Fitting an antibody to Legionella TrbI

A tyrosine sits partway along a helix of TrbI, the F pilus extension/retraction protein from Legionella, with an arginine beside it. That helix and the charged end of the chain form the site for an antibody Fv.

Target: MNKVLSTVLSIGVPLLILQGFNFWLMKPKNIGTVDIVAITSEFVRNEAKNNHSKQEKETAIKSFSYRLEASLNELSRSQSLIILPKEAVIKGGTDYTQTVISMIQKEAES

Starting design: VH: EVQLVQSGAEVKKPGESLKISCKGSGYDFTKSIMHWVRQAPGQRLEWMGSIDAEDGETAYNQKFKDRFVFSLDTSVSTAYLQISSLKAEDTAVYYCARKDSDYRLYWGQGTTVTVSS VL: DIQMTQSPSSVSASVGDRVTITCSASQGISHRLNWYQQKPGKAPKLLIYHASLLASGVPSRFSGSGSGTDFTLTISSLQPEDFATYYCQYNSPYDKTFGGGTKLEIK

Predicted structure:
């Protein structure tokens, strides 16, 4: 009895741990949505209010693009997400639009 | 218009504490992030961390997670850096800094801290 | 932690020279690289952000390039006021690391 129990524990327990680890590695990513059009439109409206030269506007556009890309990459990595535009999803997924807006602003100020 | 004014130079002995102030003016203090940076004599700049004046959230460089505390008094638009258990290696110029949404960078004048026995 | 290696540690140059300073990251940092100018006894001044974007009020003789791990700062025609120490910086919300600096001296 004790030898059979010991054998089951020495083989069975490590196999269960390995299966749990393998299941964790194969866990599917969640889907998040971001309203890129809303974020981009707000940037364009704010830039239109500025009295910037052509070069200053080009710099602002490139800066915004880098901040948006960086924010989406970090959101995808940190939350294990596949990020879709809001228009691509009829129902479901978590809306991260406000989170991305905050990340874009924090990137500029940090 | 944007100004960051820091408290004056400090001379301290090892084991003492100090508190550096940084008063911000010319902008909405409560909608900004304050950064702390130090530079020891002849050394590179070191980012110490930041505090978000909107919600008090802090981010510390791992090197400065012990003995260094950021705080705020939003009623007087002032950020504080408190250093406890001072060591000789804390001898440096300490700066507060702010970057706005257009990447304009504003620095305090620096606070020279000398720690010697 | 990301390490920033800056070279050269010093440069001796004349007014009108073209100067190039390099910065390498220990791992990829995309475009999260700033350049600063610092004169003795003064706070640093931001020159370049996002590796290549010129900060407000910075003369167009300054330019930055690179992405990923290797970055350069170029001064196309050195002026007397450009003699200073230059630092690169990896800049993310939670990890900001300066390079060792490059001292630019008059020849």
């Amino acid at each position: 009895m004790n030898k059979v129990l010991s054998t089951v524990l020495s083989i069975g327990v490590p196999l269960l741990i390995l299966q749990g680890f393998n299941f964790w590695l194969m866990k599917p990513k969640n889907i998040g949505t971001v309203d890129i059009v809303a974020i981009t439109s707000e940037f364009v409206r704010n830039e239109a209010k500025n009295n910037h030269s052509k070069q200053e506007k080009e710099t602002a556009i490139k800066s915004f693009s880098y901040r948006l890309e960086a924010s989406l990459n970090e959101l995808s990595r940190s939350q294990s997400l596949i990020i879709l535009p809001k228009e691509a999803v009829i129902k479901g997924g978590t809306d991260y639009t406000q989170t991305v807006i905050s990340m874009i602003q924090k990137e500029a100020e940090s | 218009e944007v100004q960051l004014v820091q408290s004056g130079a400090e001379v301290k002995k090892p084991g003492e504490s100090l508190k550096i102030s940084c008063k911000g003016s010319g902008y909405d203090f409560t909608k900004s992030i304050m950064h702390w940076v130090r530079q020891a004599p002849g050394q590179r700049l070191e980012w110490m961390g930041s505090i978000d004046a909107e919600d008090g959230e802090t981010a510390y460089n791992q090197k400065f997670k012990d003995r260094f505390v950021f705080s705020l008094d939003t009623s007087v638009s002032t950020a504080y850096l408190q250093i406890s258990s001072l060591k000789a290696e804390d001898t440096a110029v300490y700066y507060c800094a702010r970057k706005d949404s257009d990447y304009r960078l504003y620095w305090g004048q620096g606070t020279t801290v000398t720690v010697s026995s | 932690d990301i390490q920033m290696t800056q070279s050269p540690s010093s440069v001796s140059a004349s007014v009108g020279d073209r100067v190039t300073i390099t910065c390498s990251a220990s791992q990829g940092i995309s475009h999260r690289l700033n350049w600063y100018q610092q004169k003795p006894g003064k706070a640093p001044k931001l020159l370049i952000y996002h590796a290549s974007l010129l900060a407000s009020g910075v003369p167009s003789r300054f330019s930055g390039s690179g992405s990923g791990t290797d970055f350069t700062l170029t001064i196309s025609s050195l002026q007397p006021e450009d003699f200073a120490t230059y630092y690169c910086q990896y800049n993310s919300p939670y990890d900001k690391t300066f390079g060792g600096g490059t001292k630019l001296e008059i020849k």

All structures and outcomes here are computed predictions, with no experimental check. Numbering is sequential along each chain. Antibody residues carry VH or VL, and unlabelled residues belong to the target.

At the start, VL H31, VL H50 and VL L53 gather around that tyrosine, Y66. VH Y103 lies near R67, while VH H35 and VH K99 meet the last two residues, E109 and S110. Each variant is made from the working design, the best so far, and compared with it.

1. VH H35Y sharply reduces predicted binding. The CDR-H1 histidine hydrogen-bonds to the backbone of E109 and rests against S110. With tyrosine, the complex has no reliable pose. The longer side chain may not fit beside the target's tail.

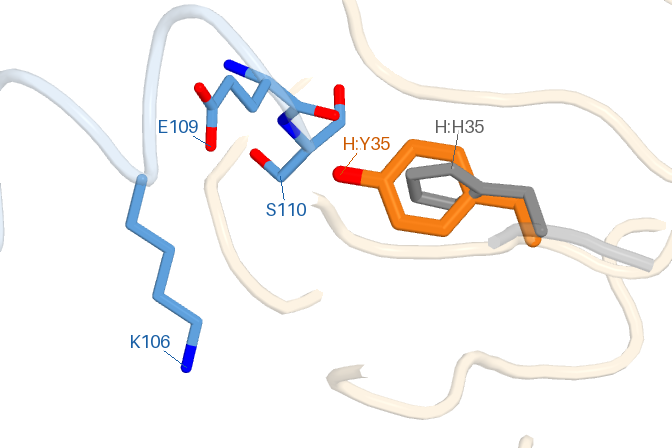
VH H35Y overlaid on the earlier pose near K106, E109 and S110, with the old side chain gray, the new one orange and target residues blue. Here and below, any dashes link polar atoms that lie close in one sampled model; the text follows the consensus of the predictions, so the two can differ.

2. With VL Y49S+L53E, predicted affinity decreases steeply. VL L53 in CDR-L2 lies across T59, K62, S63 and Y66, and framework residue VL Y49 grazes T59 and S63. The variant cannot be placed with confidence. Losing nonpolar cover over the helix is a plausible cause, though either edit could be responsible.

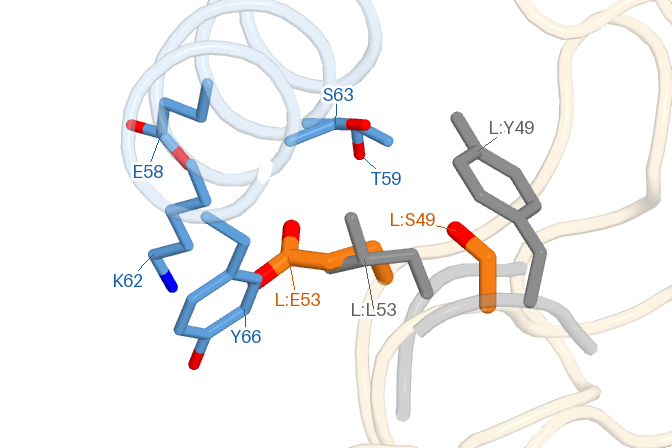
VL Y49S+L53E beside E58, T59, K62, S63 and Y66.

3. VL L53Y also brings a large decrease in predicted affinity. The leucine's contacts along the helix give way to an uncertain pose. Tyrosine offers plenty of surface for packing, so the spot probably needs a particular size and shape.

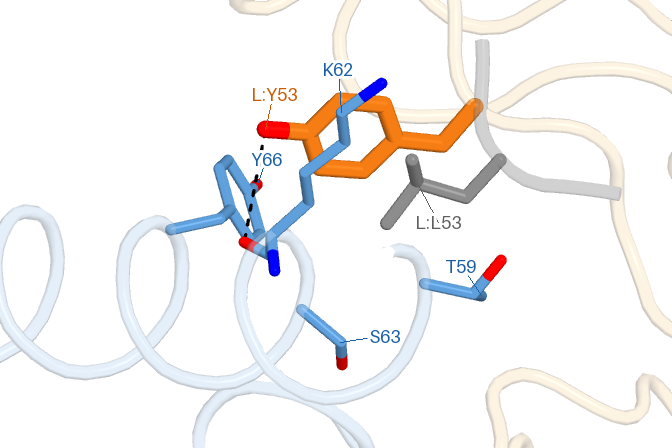
VL L53Y with T59, K62, S63 and Y66.

4. For VH K99N+VL P93R, predicted binding is greatly reduced. The CDR-H3 lysine lies against E109 and hydrogen-bonds to the S110 backbone, while the CDR-L3 proline brushes E107 and S110. No dependable pose emerges. Asparagine lacks lysine's reach and charge, and arginine may crowd the tail, but their effects cannot be separated.

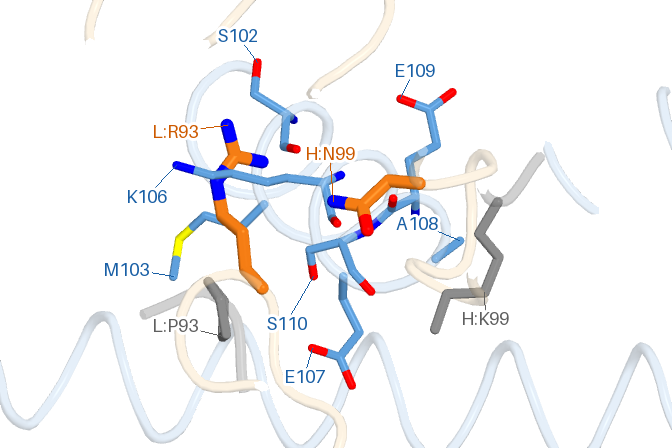
VH K99N+VL P93R overlaid on the earlier pose near S102, M103 and K106 through S110.

5. VL L53P reduces predicted binding. Proline only skims T59 and S63, giving up leucine's contacts with K62 and Y66, and VL H50 stops packing against S63. New contacts elsewhere, including a salt bridge from VH D52 to K106, do not compensate. Proline seems too short to cover this stretch of helix.

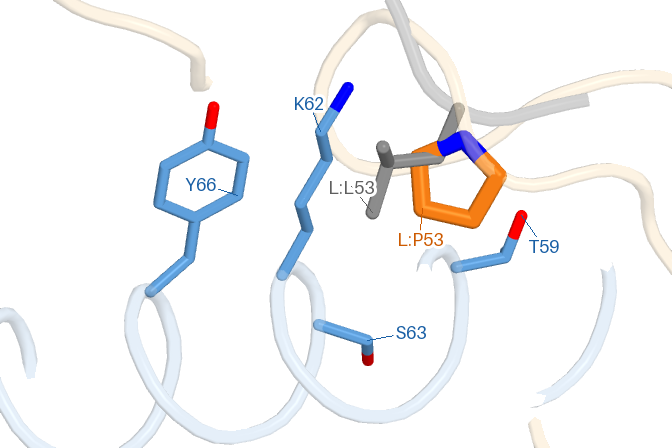
VL L53P with T59, K62, S63 and Y66.

6. Predicted affinity decreases with VH K99H+VL H31L. The CDR-L1 leucine still lies against Y66, but VH H99 touches A108 in place of lysine's contacts with E109 and S110. Polar contacts appear elsewhere, to R67, K106 and E107. The lost hold on the tail may be the cost, although neither edit is tested alone.

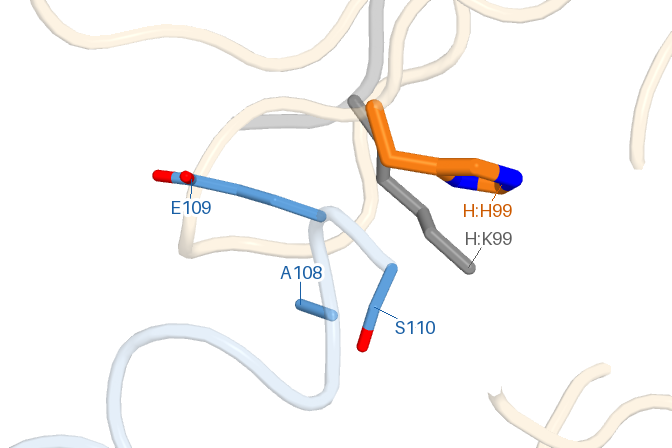
VH K99H near A108, E109 and S110.

7. VL S52D increases predicted affinity. The CDR-L2 serine hardly reaches Y66, whereas aspartate packs against it and forms a hydrogen bond. A carboxylate is a good acceptor for a tyrosine hydroxyl, which likely explains the gain. VL P93 also picks up K106, while contacts from VH H35 to S110 and VL L53 to T59 lapse. This becomes the working design.

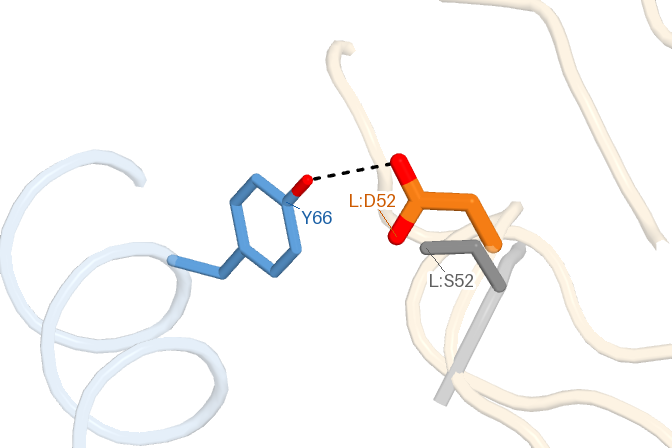
VL S52D beside Y66.

8. With VH M34I+Y103D, predicted binding is improved. The CDR-H3 tyrosine has only glancing contacts in the working design, but aspartate forms a salt bridge with R67 and a hydrogen bond to S63. VH position 34 has no lasting target contact before or after. The charge pair is therefore the likelier explanation, and both edits carry forward.

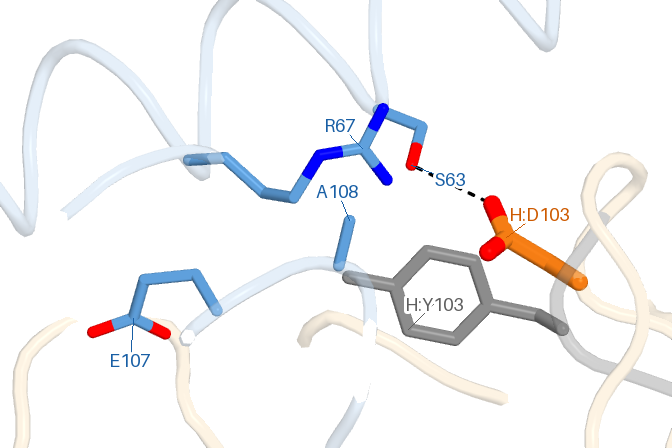
VH Y103D with S63, R67, E107 and A108.

9. VH R104W+VL D52N decreases predicted affinity sharply. VH R104 in CDR-H3 has no persistent target contact at this stage, while VL D52 bonds to Y66. The variant has no trustworthy pose. Neutral asparagine may be a weaker partner for the tyrosine, or the bulky tryptophan may disturb its loop.

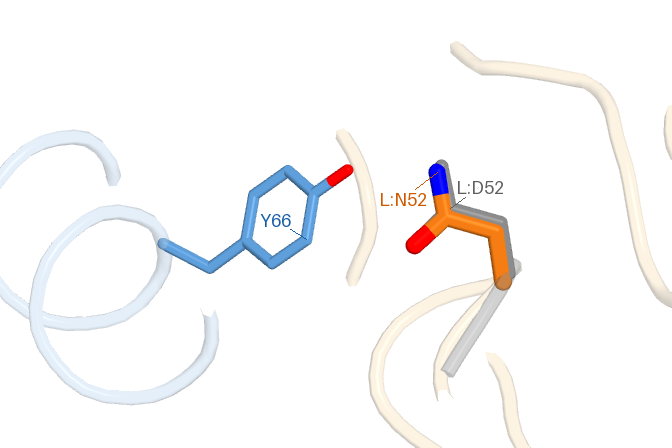
VL D52N overlaid on the earlier pose beside Y66.

10. Predicted binding is reduced by VL P93L+Y94T. Leucine keeps proline's packing against K106 and E107, while threonine loses tyrosine's light touch on K106. The hydrogen bond from VL H50 to S63 also disappears. These small changes do not clearly explain the result, and an altered CDR-L3 shape may contribute.

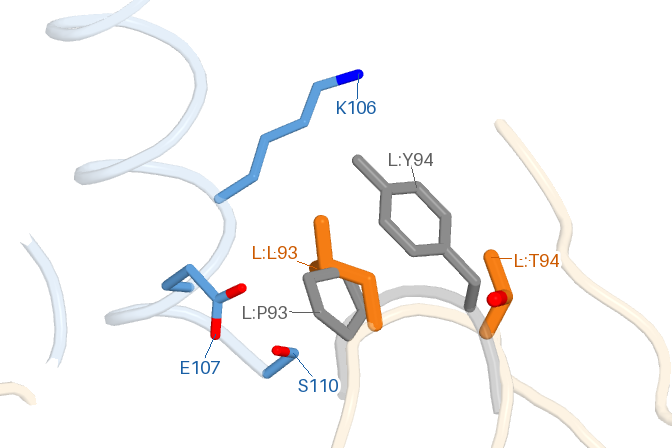
VL P93L+Y94T near K106, E107 and S110.

11. VL P93D produces a large decrease in predicted affinity. Proline sits against K106 and E107, and with aspartate the pose becomes uncertain. Despite the nearby lysine, an acid may be unwelcome so close to E107. All three variants that replace this proline fare worse, so its rigidity may matter too.

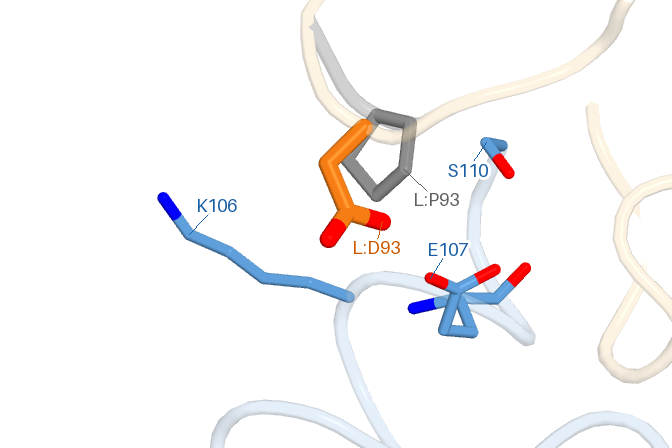
VL P93D overlaid on the earlier pose near K106, E107 and S110.

12. VH I33S leaves predicted binding essentially unchanged. The CDR-H1 isoleucine leans on E109, and serine makes no regular target contact. That bit of packing appears dispensable. The working design stays as it is.

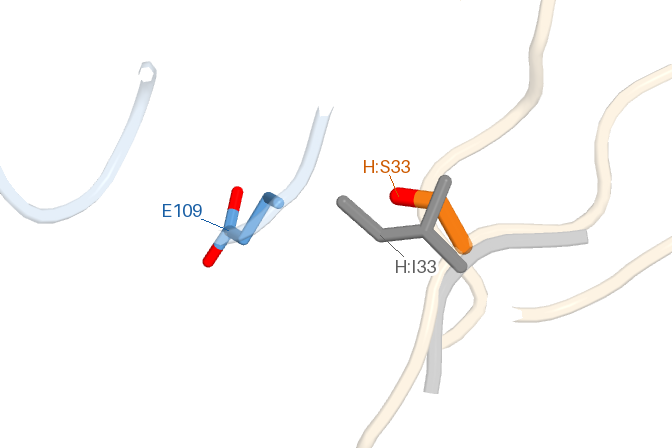
VH I33S near E109.

13. VL S92Y improves predicted binding. The CDR-L3 serine just grazes S110, but tyrosine reaches E74 on the helix, packing against it and forming a hydrogen bond. Its length and hydroxyl seem well suited to that glutamate. Elsewhere, VH K99 trades packing on S110 for a bond to the E107 backbone, VL H50 meets R67, and VL Y94 settles against K106. The edit is kept.

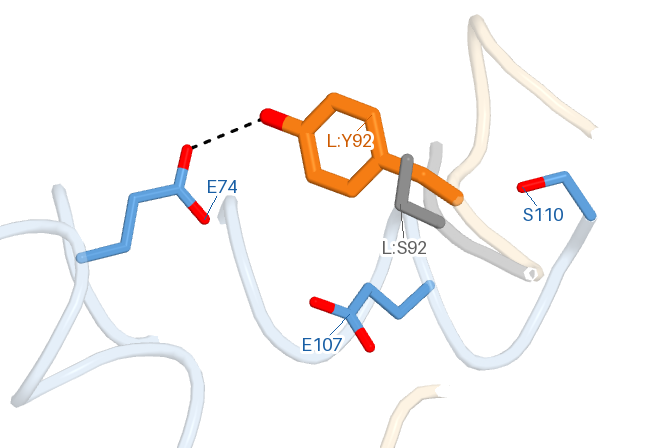
VL S92Y with E74, E107 and S110.

14. Predicted affinity increases with VH I33G+VL S30D. Glycine gives up the E109 contact. In CDR-L1, aspartate keeps serine's packing against A70 and adds a hydrogen bond to N73. That bond is a plausible source of the gain, though the edits are not separated. Both join the working design, even though VL R32 now sits near the like-charged R77.

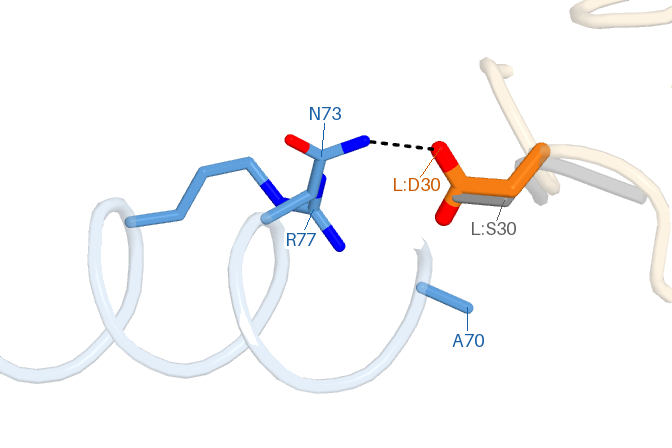
VL S30D with A70, N73 and R77.

15. With VH D103K, predicted affinity decreases. The salt bridge to R67 is replaced by a hydrogen bond to the A108 backbone, and VH K99 loses its bond to E107. This single edit supports the idea that a negative charge suits the spot facing R67.

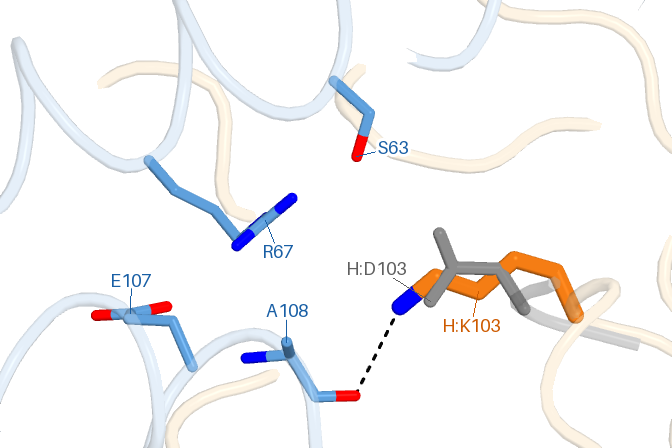
VH D103K with S63, R67, E107 and A108.

16. VL Y49W+D52G reduces predicted binding greatly. Glycine removes the side chain that bonds to Y66, and tryptophan adds bulk where tyrosine lightly touches T59 and S63. No convincing pose remains. Both variants that replace VL D52 fare badly, which fits an important role for it, but each carries a second edit.

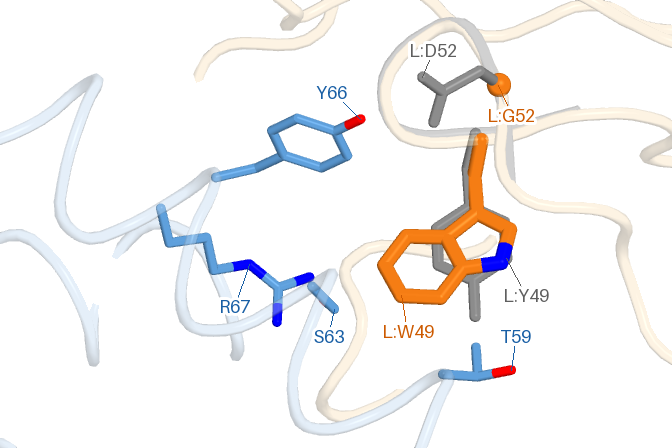
VL Y49W+D52G overlaid on the earlier pose near T59, S63, Y66 and R67.

The best design is variant 14, which carries VH I33G+M34I+Y103D and VL S30D+S52D+S92Y. Its predicted binding is greatly improved over the start, and its interface is modelled with confidence.

Final design: VH: EVQLVQSGAEVKKPGESLKISCKGSGYDFTKSGIHWVRQAPGQRLEWMGSIDAEDGETAYNQKFKDRFVFSLDTSVSTAYLQISSLKAEDTAVYYCARKDSDDRLYWGQGTTVTVSS VL: DIQMTQSPSSVSASVGDRVTITCSASQGIDHRLNWYQQKPGKAPKLLIYHADLLASGVPSRFSGSGSGTDFTLTISSLQPEDFATYYCQYNYPYDKTFGGGTKLEIK

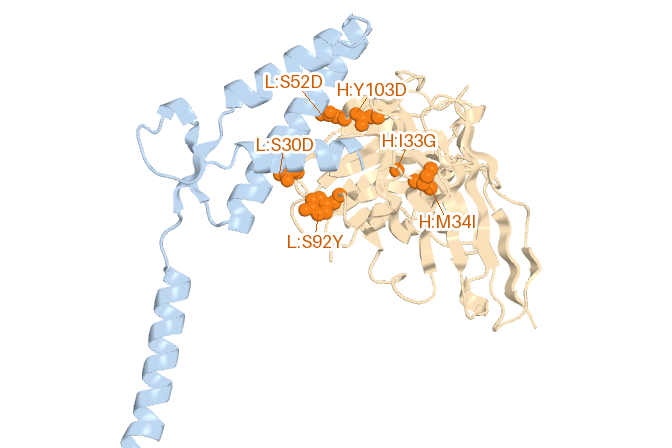
The final complex, with the target pale blue, the antibody pale orange and side chains that differ from the start as orange spheres.

The predictions favor a binder that surrounds Y66 and supplies polar partners along its helix. VL H31, VL H50 and VL L53 pack around the ring, and an aspartate at VL 52 hydrogen-bonds to the tyrosine. R67 is best met by an acid at VH 103, and E74 by a tyrosine at VL 92. An aspartate at VL 30 appears to suit N73. The final model also has salt bridges from VL R32 to E74 and E107 and from VH R104 to E56, though no variant isolates them.

At the target's tail, the predictions favor keeping histidine at VH 35 against S110, proline at VL 93 against K106 and E107, and a long, positive lysine at VH 99 to bond with the backbone. VH 33 can be small. They disfavor tyrosine at VH 35, lysine at VH 103, aspartate at VL 93 and every replacement tried for the leucine at VL 53.